The target is a carrier domain-containing protein from Candidatus Rokubacteria bacterium.

Target sequence: MGDEPTLEGVQAIITRIADRSPAGAGPDTPLTEDGFALDSLCLLRVILACEETFQVLFDPDTDFTDQTLKTVRTLFDLIESKRRG

Starting nanobody, numbered sequentially along its chain: QVQLQESGGGSVQAGGSLTLSCAASGYTFSNAIMGWFRQAPGKENEGVAAIFSSGGLTTYADSVKGRFTISRDNAKDTVYLRMNSLKPEDTAIYYCASAEYRGGRYYEYGYWGQGTQVTVSS

Structure prediction before any mutation:
């Protein structure tokens, strides 16, 4: 039993903060353009909510890229990589 | 300590182009998220574009997507907004702003420039 992050849990955080969900949203839905359309403030809020919910810390020098913050799945993969420390 | 200074504003005809610059000083801030905001007369402040630290992630408002490009030059501590295909509705005071994220903490855009006027005539 643990707070294992799930794709559904990450998507729920994004949906709440974006206050919308595009039709057919899922793991490959972009966080920004052509997807949830998070602006910079909302994207920062998603990052912080993920840190609190999943008890991880991101490194802003290396972790905030167009590859790691591209889709629900890539954010989930980033979270997983940080849980082991 | 942090100072942000915009430049490059002016008047152009619809369809024209401008590039805004924002020079930053006084902060240890390769981590900073830099954004451009605008406020038209009688309207609320609107986020236009942002660029995250060294990773290059950018975001854009739907109203400017495909027309505006944000970029940064970390060697010069400068962020740019290249604005193409300008429309009268882009008329506004444009502000550069900086947000800080550090180790589980997040600070909203707390450092702001003084603004530069962009006027687009029909």
């Amino acid at each position: 039993m643990g707070d294992e992050p799930t794709l559904e849990g990450v998507q729920a955080i994004i949906t709440r903060i974006a206050d919308r969900s595009p039709a057919g949203a899922g793991p490959d839905t972009p966080l920004t353009e052509d997807g949830f359309a998070l602006d910079s403030l909302c994207l920062l809020r998603v990052i912080l909510a993920c840190e609190e919910t999943f008890q991880v810390l991101f490194d802003p020098d290396t972790d905030f890229t167009d590859q790691t913050l591209k889709t629900v799945r890539t954010l989930f993969d980033l979270i997983e990589s940080k849980r082991r420390g | 300590q942090v100072q942000l200074q915009e430049s490059g504003g002016g008047s152009v005809q619809a369809g024209g182009s401008l590039t805004l610059s924002c020079a930053a000083s006084g902060y240890t801030f390769s981590n900073a998220i830099m954004g451009w905001f605008r406020q038209a007369p009688g309207k609320e402040n609107e986020g236009v574009a942002a660029i995250f630290s060294s990773g290059g992630l950018t975001t854009y408002a739907d109203s400017v997507k495909g027309r505006f490009t944000i970029s940064r030059d970390n060697a010069k501590d400068t962020v740019y907004l290249r604005m193409n295909s300008l429309k009268p509705e882009d008329t506004a005071i444009y502000y550069c702003a900086s947000a800080e994220y550090r180790g589980g903490r997040y600070y909203e855009y707390g450092y702001w420039g003084q603004g530069t006027q962009v006027t687009v005539s029909s």

All structures here are computer models, and every binding outcome is a prediction drawn from them rather than a measurement.

## Design 1: position 31

With N to Q at position 31, in the binder's CDR1 loop, predicted engagement of the target is essentially unchanged. The asparagine only grazes target P60 and D61, and the longer glutamine grazes just D61. Binder F52 and Y101 lose some packing, at no apparent cost. An exchange of amides at the rim of the interface seems to matter little, and the parent sequence stays as it is.

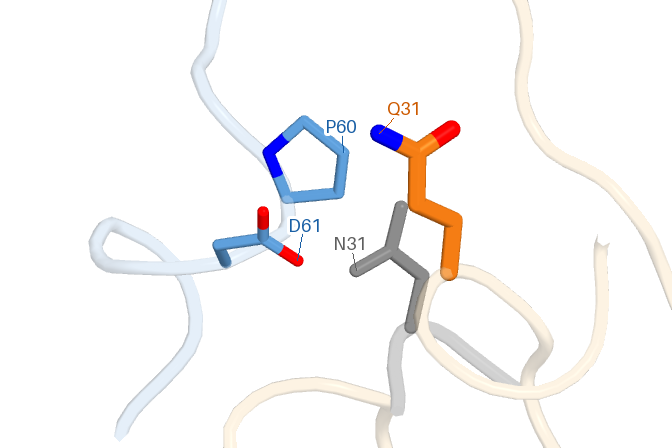
N to Q at position 31, with the old side chain in gray, the new one in orange and target P60 and D61 in blue. Only one of the repeated predictions is pictured each time, with dashes for its possible hydrogen bonds; the text goes by what most predictions agree on, which may be fewer bonds.

## Design 2: position 57

For L to N at position 57, in CDR2, the predicted change in binding is a large decrease. The leucine rests against target D66 and L69, whereas the asparagine variant cannot be placed reliably on the target. A polar amide is probably a poor replacement for a hydrocarbon next to L69. The substitution is dropped.

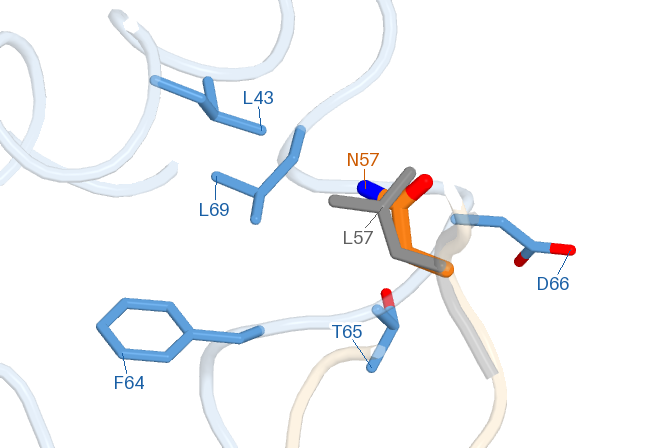
L to N at position 57, beside target L43, F64, T65, D66 and L69.

## Design 3: position 57

Carrying L to F at position 57, the binder is predicted to bind better than the parent sequence. Phenylalanine keeps the leucine's contacts with target D66 and L69 and also reaches L43, F64 and T65. The larger ring likely covers this partly hydrophobic patch more fully.

Nearby packing rearranges too: binder A99 meets target L44 in place of binder I33 and F52. This design becomes the parent sequence.

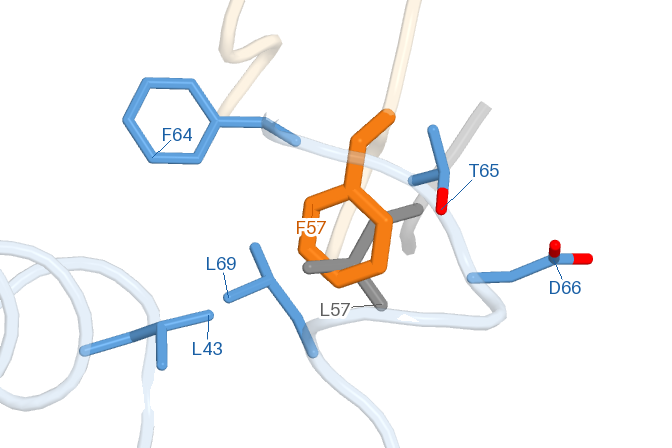
L to F at position 57, beside target L43, F64, T65, D66 and L69.

## Design 4: positions 50 and 107

A to R at position 50, in CDR2, comes with Y to R at position 107, in CDR3, and the prediction is much weaker binding. In the parent sequence, A50 sits against target S40, while Y107 brushes target L44 and L48. The variant yields no dependable complex. Arginine may be too bulky for the alanine's space, or unwelcome beside the leucines, but the effects cannot be separated. Neither substitution is kept.

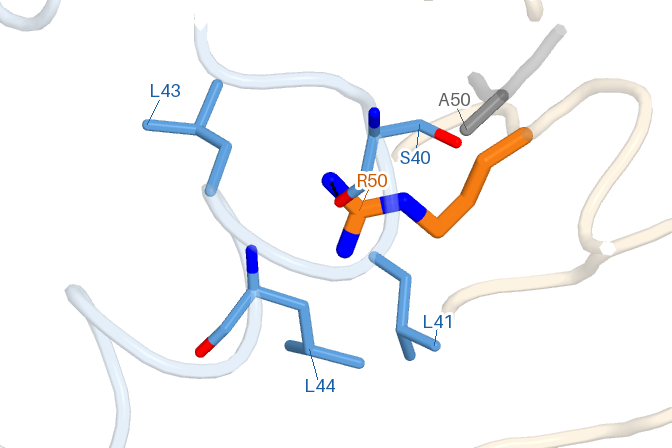
A to R at position 50, near target S40, L41, L43 and L44.

## Design 5: positions 53 and 56

With S to Q at position 53 and G to N at position 56, both in CDR2, modeled engagement strengthens. The serine's hydrogen bond to the backbone of target P60 gives way to glutamine packing against that proline. Where the glycine has no lasting contact, N56 lies against target T65 and forms a backbone-to-backbone hydrogen bond with target D66.

The whole binder also shifts, bringing its I33 onto target L44 and its Y101 onto target L44 and L48. The backbone pairing may help anchor the loop, though neither substitution can take sole credit. Both enter the parent sequence.

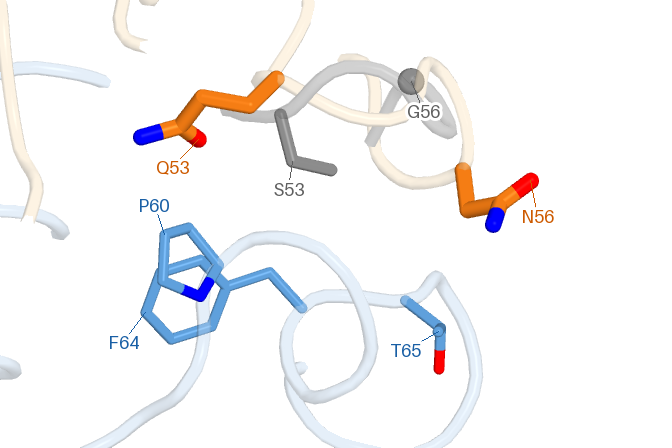
S to Q at position 53 and G to N at position 56, with target P60, F64 and T65.

## Design 6: positions 52 and 108

F to L at position 52, in CDR2, and E to Y at position 108, in CDR3, bring a steep decrease in predicted binding. Binder F52 nestles among target L43, F64 and L69, while binder E108 touches target L41 and forms a salt bridge with R45. The variant has no trustworthy pose to inspect, so the smaller hydrophobic side chain, the lost charge or both could be responsible. The parent sequence stands.

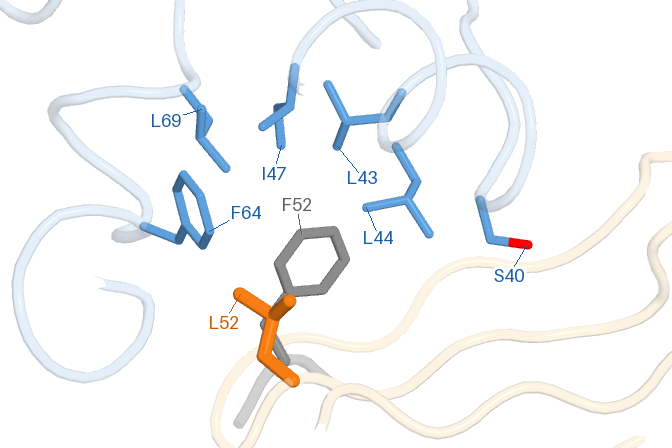
F to L at position 52, among target S40, L43, L44, I47, F64 and L69.

## Design 7: position 109

Carrying Y to R at position 109, in CDR3, the binder is expected to bind far worse than the parent sequence. The tyrosine forms a hydrogen bond with target S40, and with arginine no convincing bound arrangement emerges. Arginine can donate hydrogen bonds too, so its shape or charge may be the problem. Tyrosine stays.

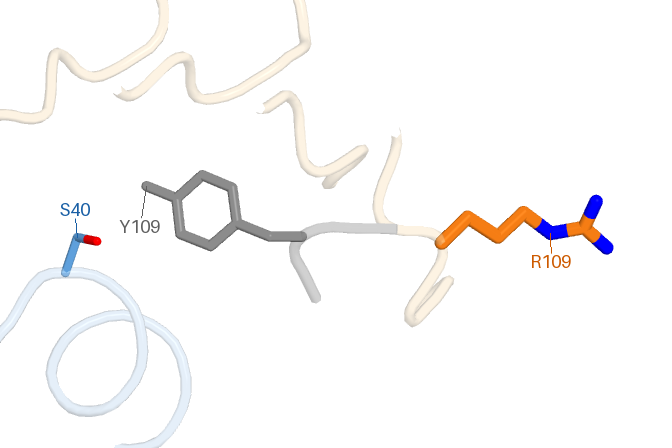
Y to R at position 109 near target S40, with the variant overlaid on the parent sequence's pose.

## Design 8: position 54

For S to N at position 54, in CDR2, the computed verdict is weaker binding. Serine leans against target D61, and asparagine instead forms a hydrogen bond to that residue's backbone. Over in CDR3, Y109 gains contact with target L41, but Y101 loses packing against target L48 and E51, and R102 leaves target P60. Those losses may outweigh the new bond, and the substitution is set aside.

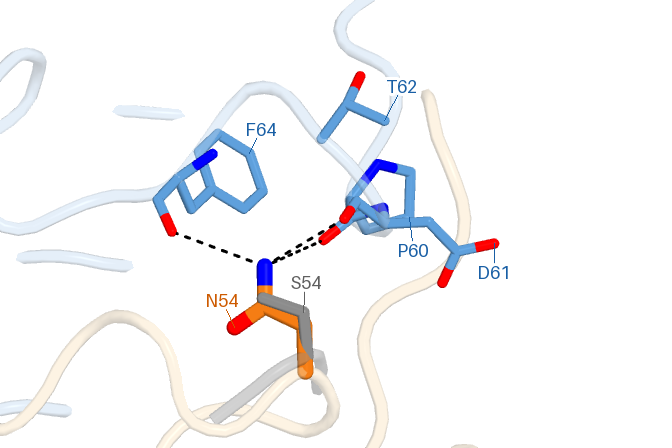
S to N at position 54, beside target P60, D61, T62 and F64.

## Design 9: positions 31 and 106

With N to Q at position 31 and Y to E at position 106, in CDR3, predicted engagement grows stronger. Position 31 makes no stable contact before or after. Y106 lies against target L44 and L48, and the glutamate retains only L48.

The larger changes involve its neighbors. Binder R102 leaves target P60 and D61, moving its salt bridge to target E51 and packing against target L57, while binder Y107 settles against target R45. This rearrangement plausibly explains the gain. Q31 alone makes little difference in design 1, which points toward E106, although that comparison uses an earlier parent sequence. Both substitutions are carried forward.

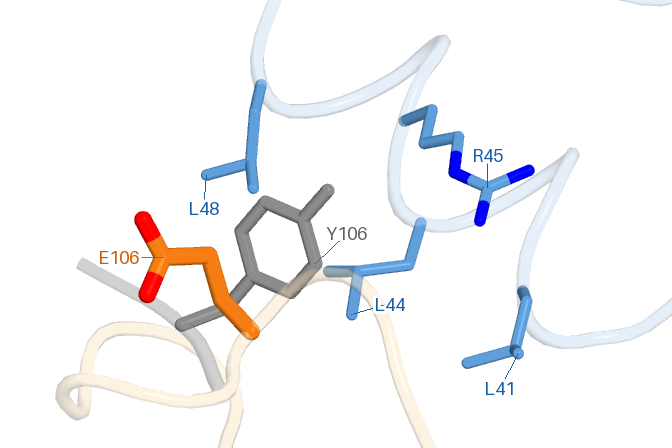
Y to E at position 106, near target L41, L44, R45 and L48.

## Design 10: position 102

For R to S at position 102, the computed change in binding is a sharp decrease. The arginine forms a salt bridge with target E51, lies along target L57 and donates a hydrogen bond to the backbone of target F58. Serine merely skims target L48, and binder Y107 loses its packing against target R45. A short, neutral side chain apparently cannot replace arginine's reach and charge, so R102 remains.

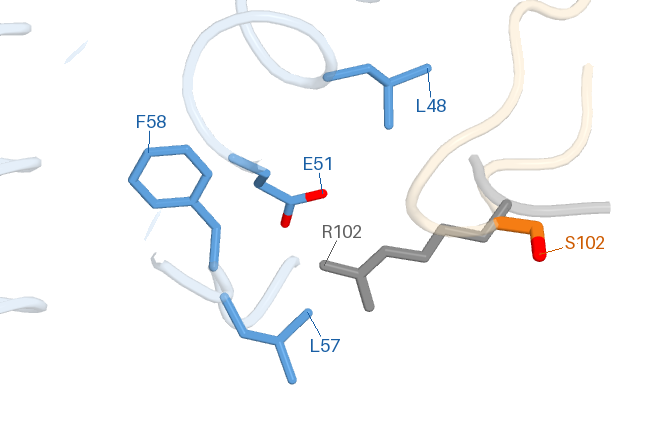
R to S at position 102, with target L48, E51, L57 and F58.

## Design 11: position 52

Carrying F to L at position 52 alone, the binder is predicted to bind much worse than the parent sequence. The phenylalanine contacts target L43, F64 and L69, and the leucine variant finds no reliable placement. Unlike design 6, this isolates the substitution. Being hydrophobic is evidently not enough, and the patch probably needs the ring's size and flat shape. F52 is retained.

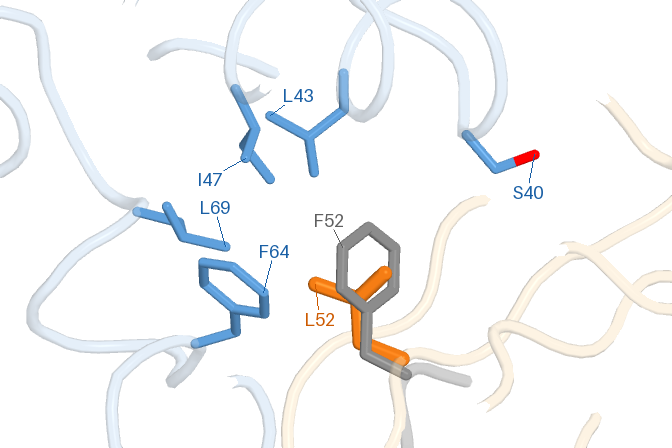
F to L at position 52, among target S40, L43, I47, F64 and L69.

## Design 12: positions 56 and 57

N to R at position 56 joins F to S at position 57, and the prediction is far weaker binding. In the parent sequence, both residues contact target T65 and D66, with the ring extending to L43 and L69. The variant's bound position is uncertain. Losing the ring to a polar residue would echo design 2, though the arginine could also contribute. Both are discarded.

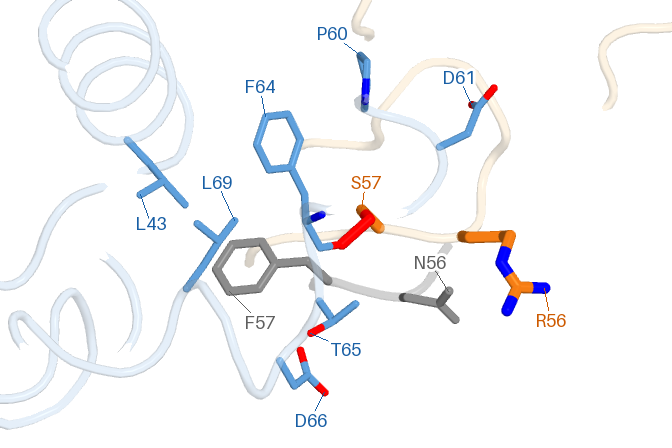
N to R at position 56 and F to S at position 57, with target L43, P60, D61, F64, T65, D66 and L69.

## Design 13: positions 57 and 108

With F to G at position 57 and E to G at position 108, modeled engagement weakens. G57 loses the ring's packing and only brushes target F64, T65 and D66, while position 108 just grazes target L41 either way. Binder T58 gains a backbone hydrogen bond to target D66, but binder S54, R102 and Y107 lose packing.

The missing ring is a likely cost, although the contacts do not clearly explain why the decline is milder than in design 12. The parent sequence is unchanged.

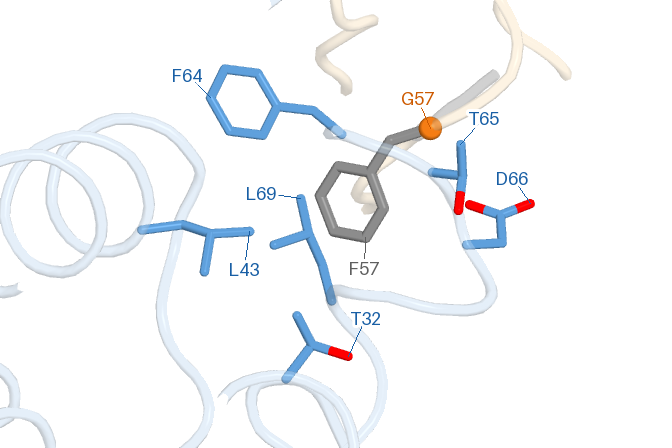
F to G at position 57, near target T32, L43, F64, T65, D66 and L69.

## Design 14: positions 102 and 107

R to K at position 102 and Y to F at position 107 produce a large decrease in predicted binding. Lysine keeps the positive charge yet holds none of arginine's contacts with target E51, L57 and F58, perhaps because it lacks the broad, hydrogen-bonding guanidinium group. F107 moves to target L44, giving up the tyrosine's packing against R45 and L48 and its backbone hydrogen bond to R45. Either change could matter, and neither is adopted.

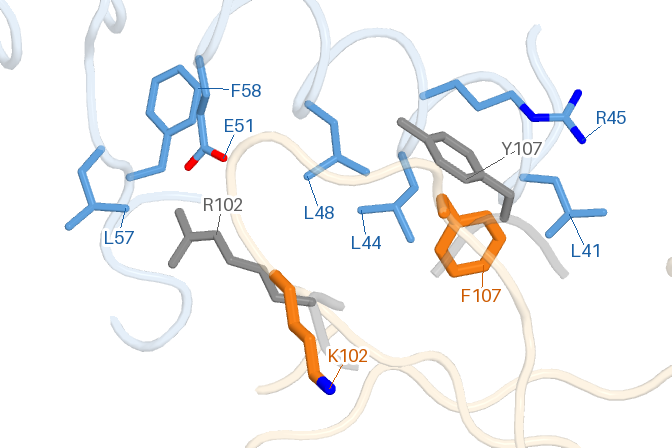
R to K at position 102 and Y to F at position 107, with target L41, L44, R45, L48, E51, L57 and F58.

## Design 15: positions 53 and 101

Carrying Q to M at position 53 and Y to K at position 101, the binder is expected to bind far less well than the parent sequence. Methionine preserves the glutamine's contact with target P60. Y101, however, spans target L44, I47, L48, P60 and F64 and forms a hydrogen bond with E51, whereas lysine scarcely reaches L48. Binder R102 also loses its salt bridge. The missing tyrosine is the likelier cause, though it is not tested alone. Both substitutions are dropped.

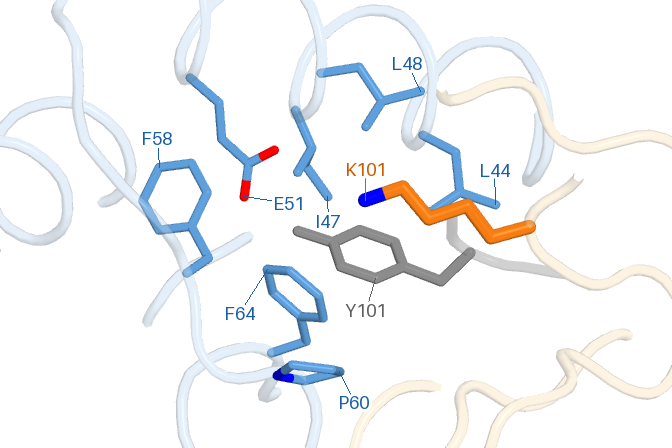
Y to K at position 101, among target L44, I47, L48, E51, F58, P60 and F64.

## Design 16: positions 102 and 108

For R to Y at position 102 with E to L at position 108, the computed verdict is much weaker binding. Tyrosine finds no steady partner where arginine holds target E51, L57 and F58. Leucine, like the glutamate before it, only skims target L41. The damage therefore probably comes from position 102, where a neutral ring cannot supply the salt bridge. The parent sequence stands.

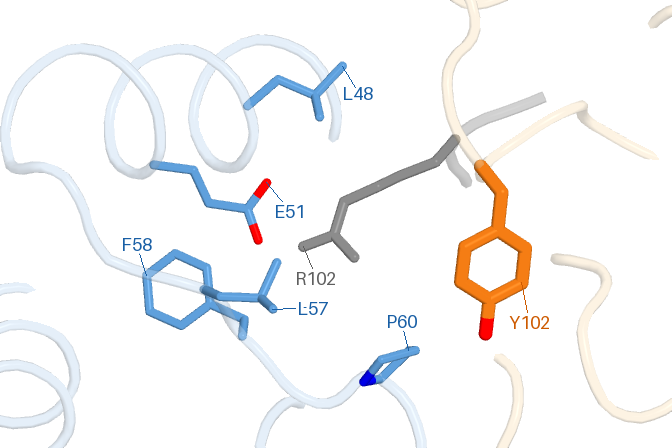
R to Y at position 102, near target L48, E51, L57, F58 and P60.

## Design 17: positions 106 and 109

With E to I at position 106 and Y to W at position 109, predicted engagement falls sharply. Isoleucine loses the glutamate's contact with target L48, despite being more hydrophobic. Tryptophan only brushes target S40 and L41, where tyrosine provides a hydrogen bond and packing, respectively. The salt bridge from binder R102 to target E51 also disappears. The branched side chain or the larger ring may unsettle CDR3, and neither is kept.

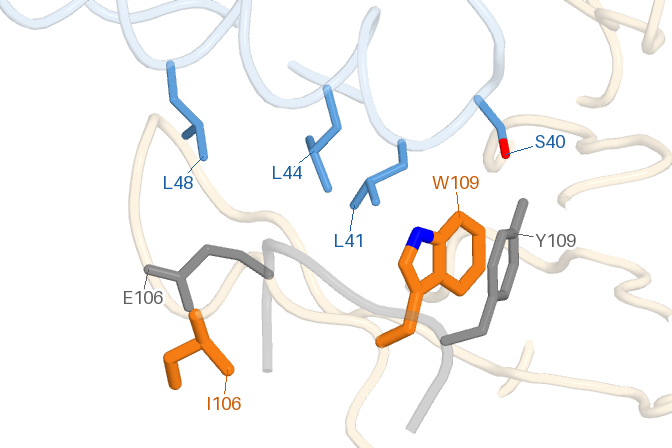
E to I at position 106 and Y to W at position 109, with target S40, L41, L44 and L48.

## Design 18: positions 54 and 102

For S to N at position 54 with R to W at position 102, the modeled change in binding is a large decrease. Asparagine keeps the serine's packing against target D61 and adds hydrogen bonds to the backbones of D61 and F64. Tryptophan, however, maintains none of arginine's contacts with target E51, L57 and F58. That loss probably dominates, although N54 is also unfavorable in design 8. Neither substitution is carried forward.

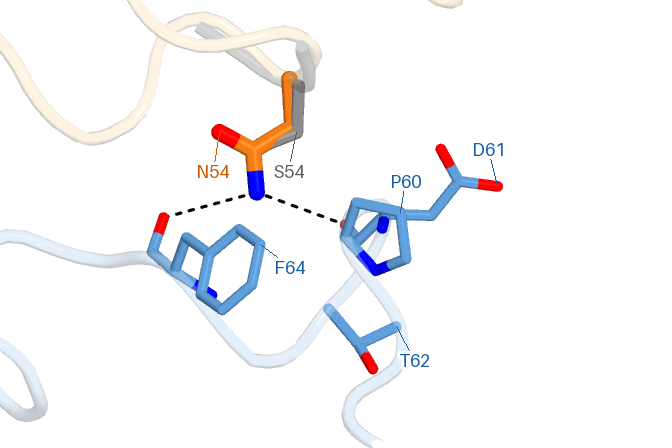
S to N at position 54, beside target P60, D61, T62 and F64.

## What the predictions favor

The best sequence is design 9, which is predicted to bind far better than the starting nanobody, with moderate confidence in its modeled interface. It carries N to Q at position 31, S to Q at 53, G to N at 56, L to F at 57 and Y to E at 106.

Final sequence: QVQLQESGGGSVQAGGSLTLSCAASGYTFSQAIMGWFRQAPGKENEGVAAIFQSGNFTTYADSVKGRFTISRDNAKDTVYLRMNSLKPEDTAIYYCASAEYRGGREYEYGYWGQGTQVTVSS

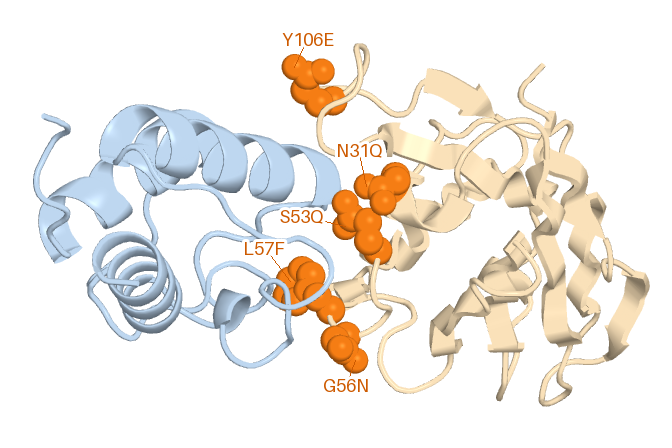
The final complex, with the target in pale blue, the binder in pale orange and side chains that differ from the start as orange spheres.

The predictions favor aromatic side chains over this target's hydrophobic surface. In CDR2, F52 and F57 share the patch around target L43 and L69. In CDR3, Y101 bridges target helix residues L44, I47 and L48 and loop residues P60 and F64.

Around those rings, they favor well-placed polar groups: arginine at 102 for target E51 and the F58 backbone, tyrosine at 109 for target S40, and a small serine at 54 beside target D61. Q53 and N56 are favored as a pair, and E106 alongside Q31. Binder Y107 contacts target R45 and L48, and framework K65 forms a salt bridge with target E33, though neither is tested on its own.

The models argue against smaller or polar residues at 57, leucine at 52, asparagine at 54 and arginine at 109. Every design that replaces R102 is predicted to bind far worse, as are the paired designs that replace A50 or Y101. Against this target, a chemically similar side chain or an extra hydrogen bond is no guarantee that predicted binding will hold.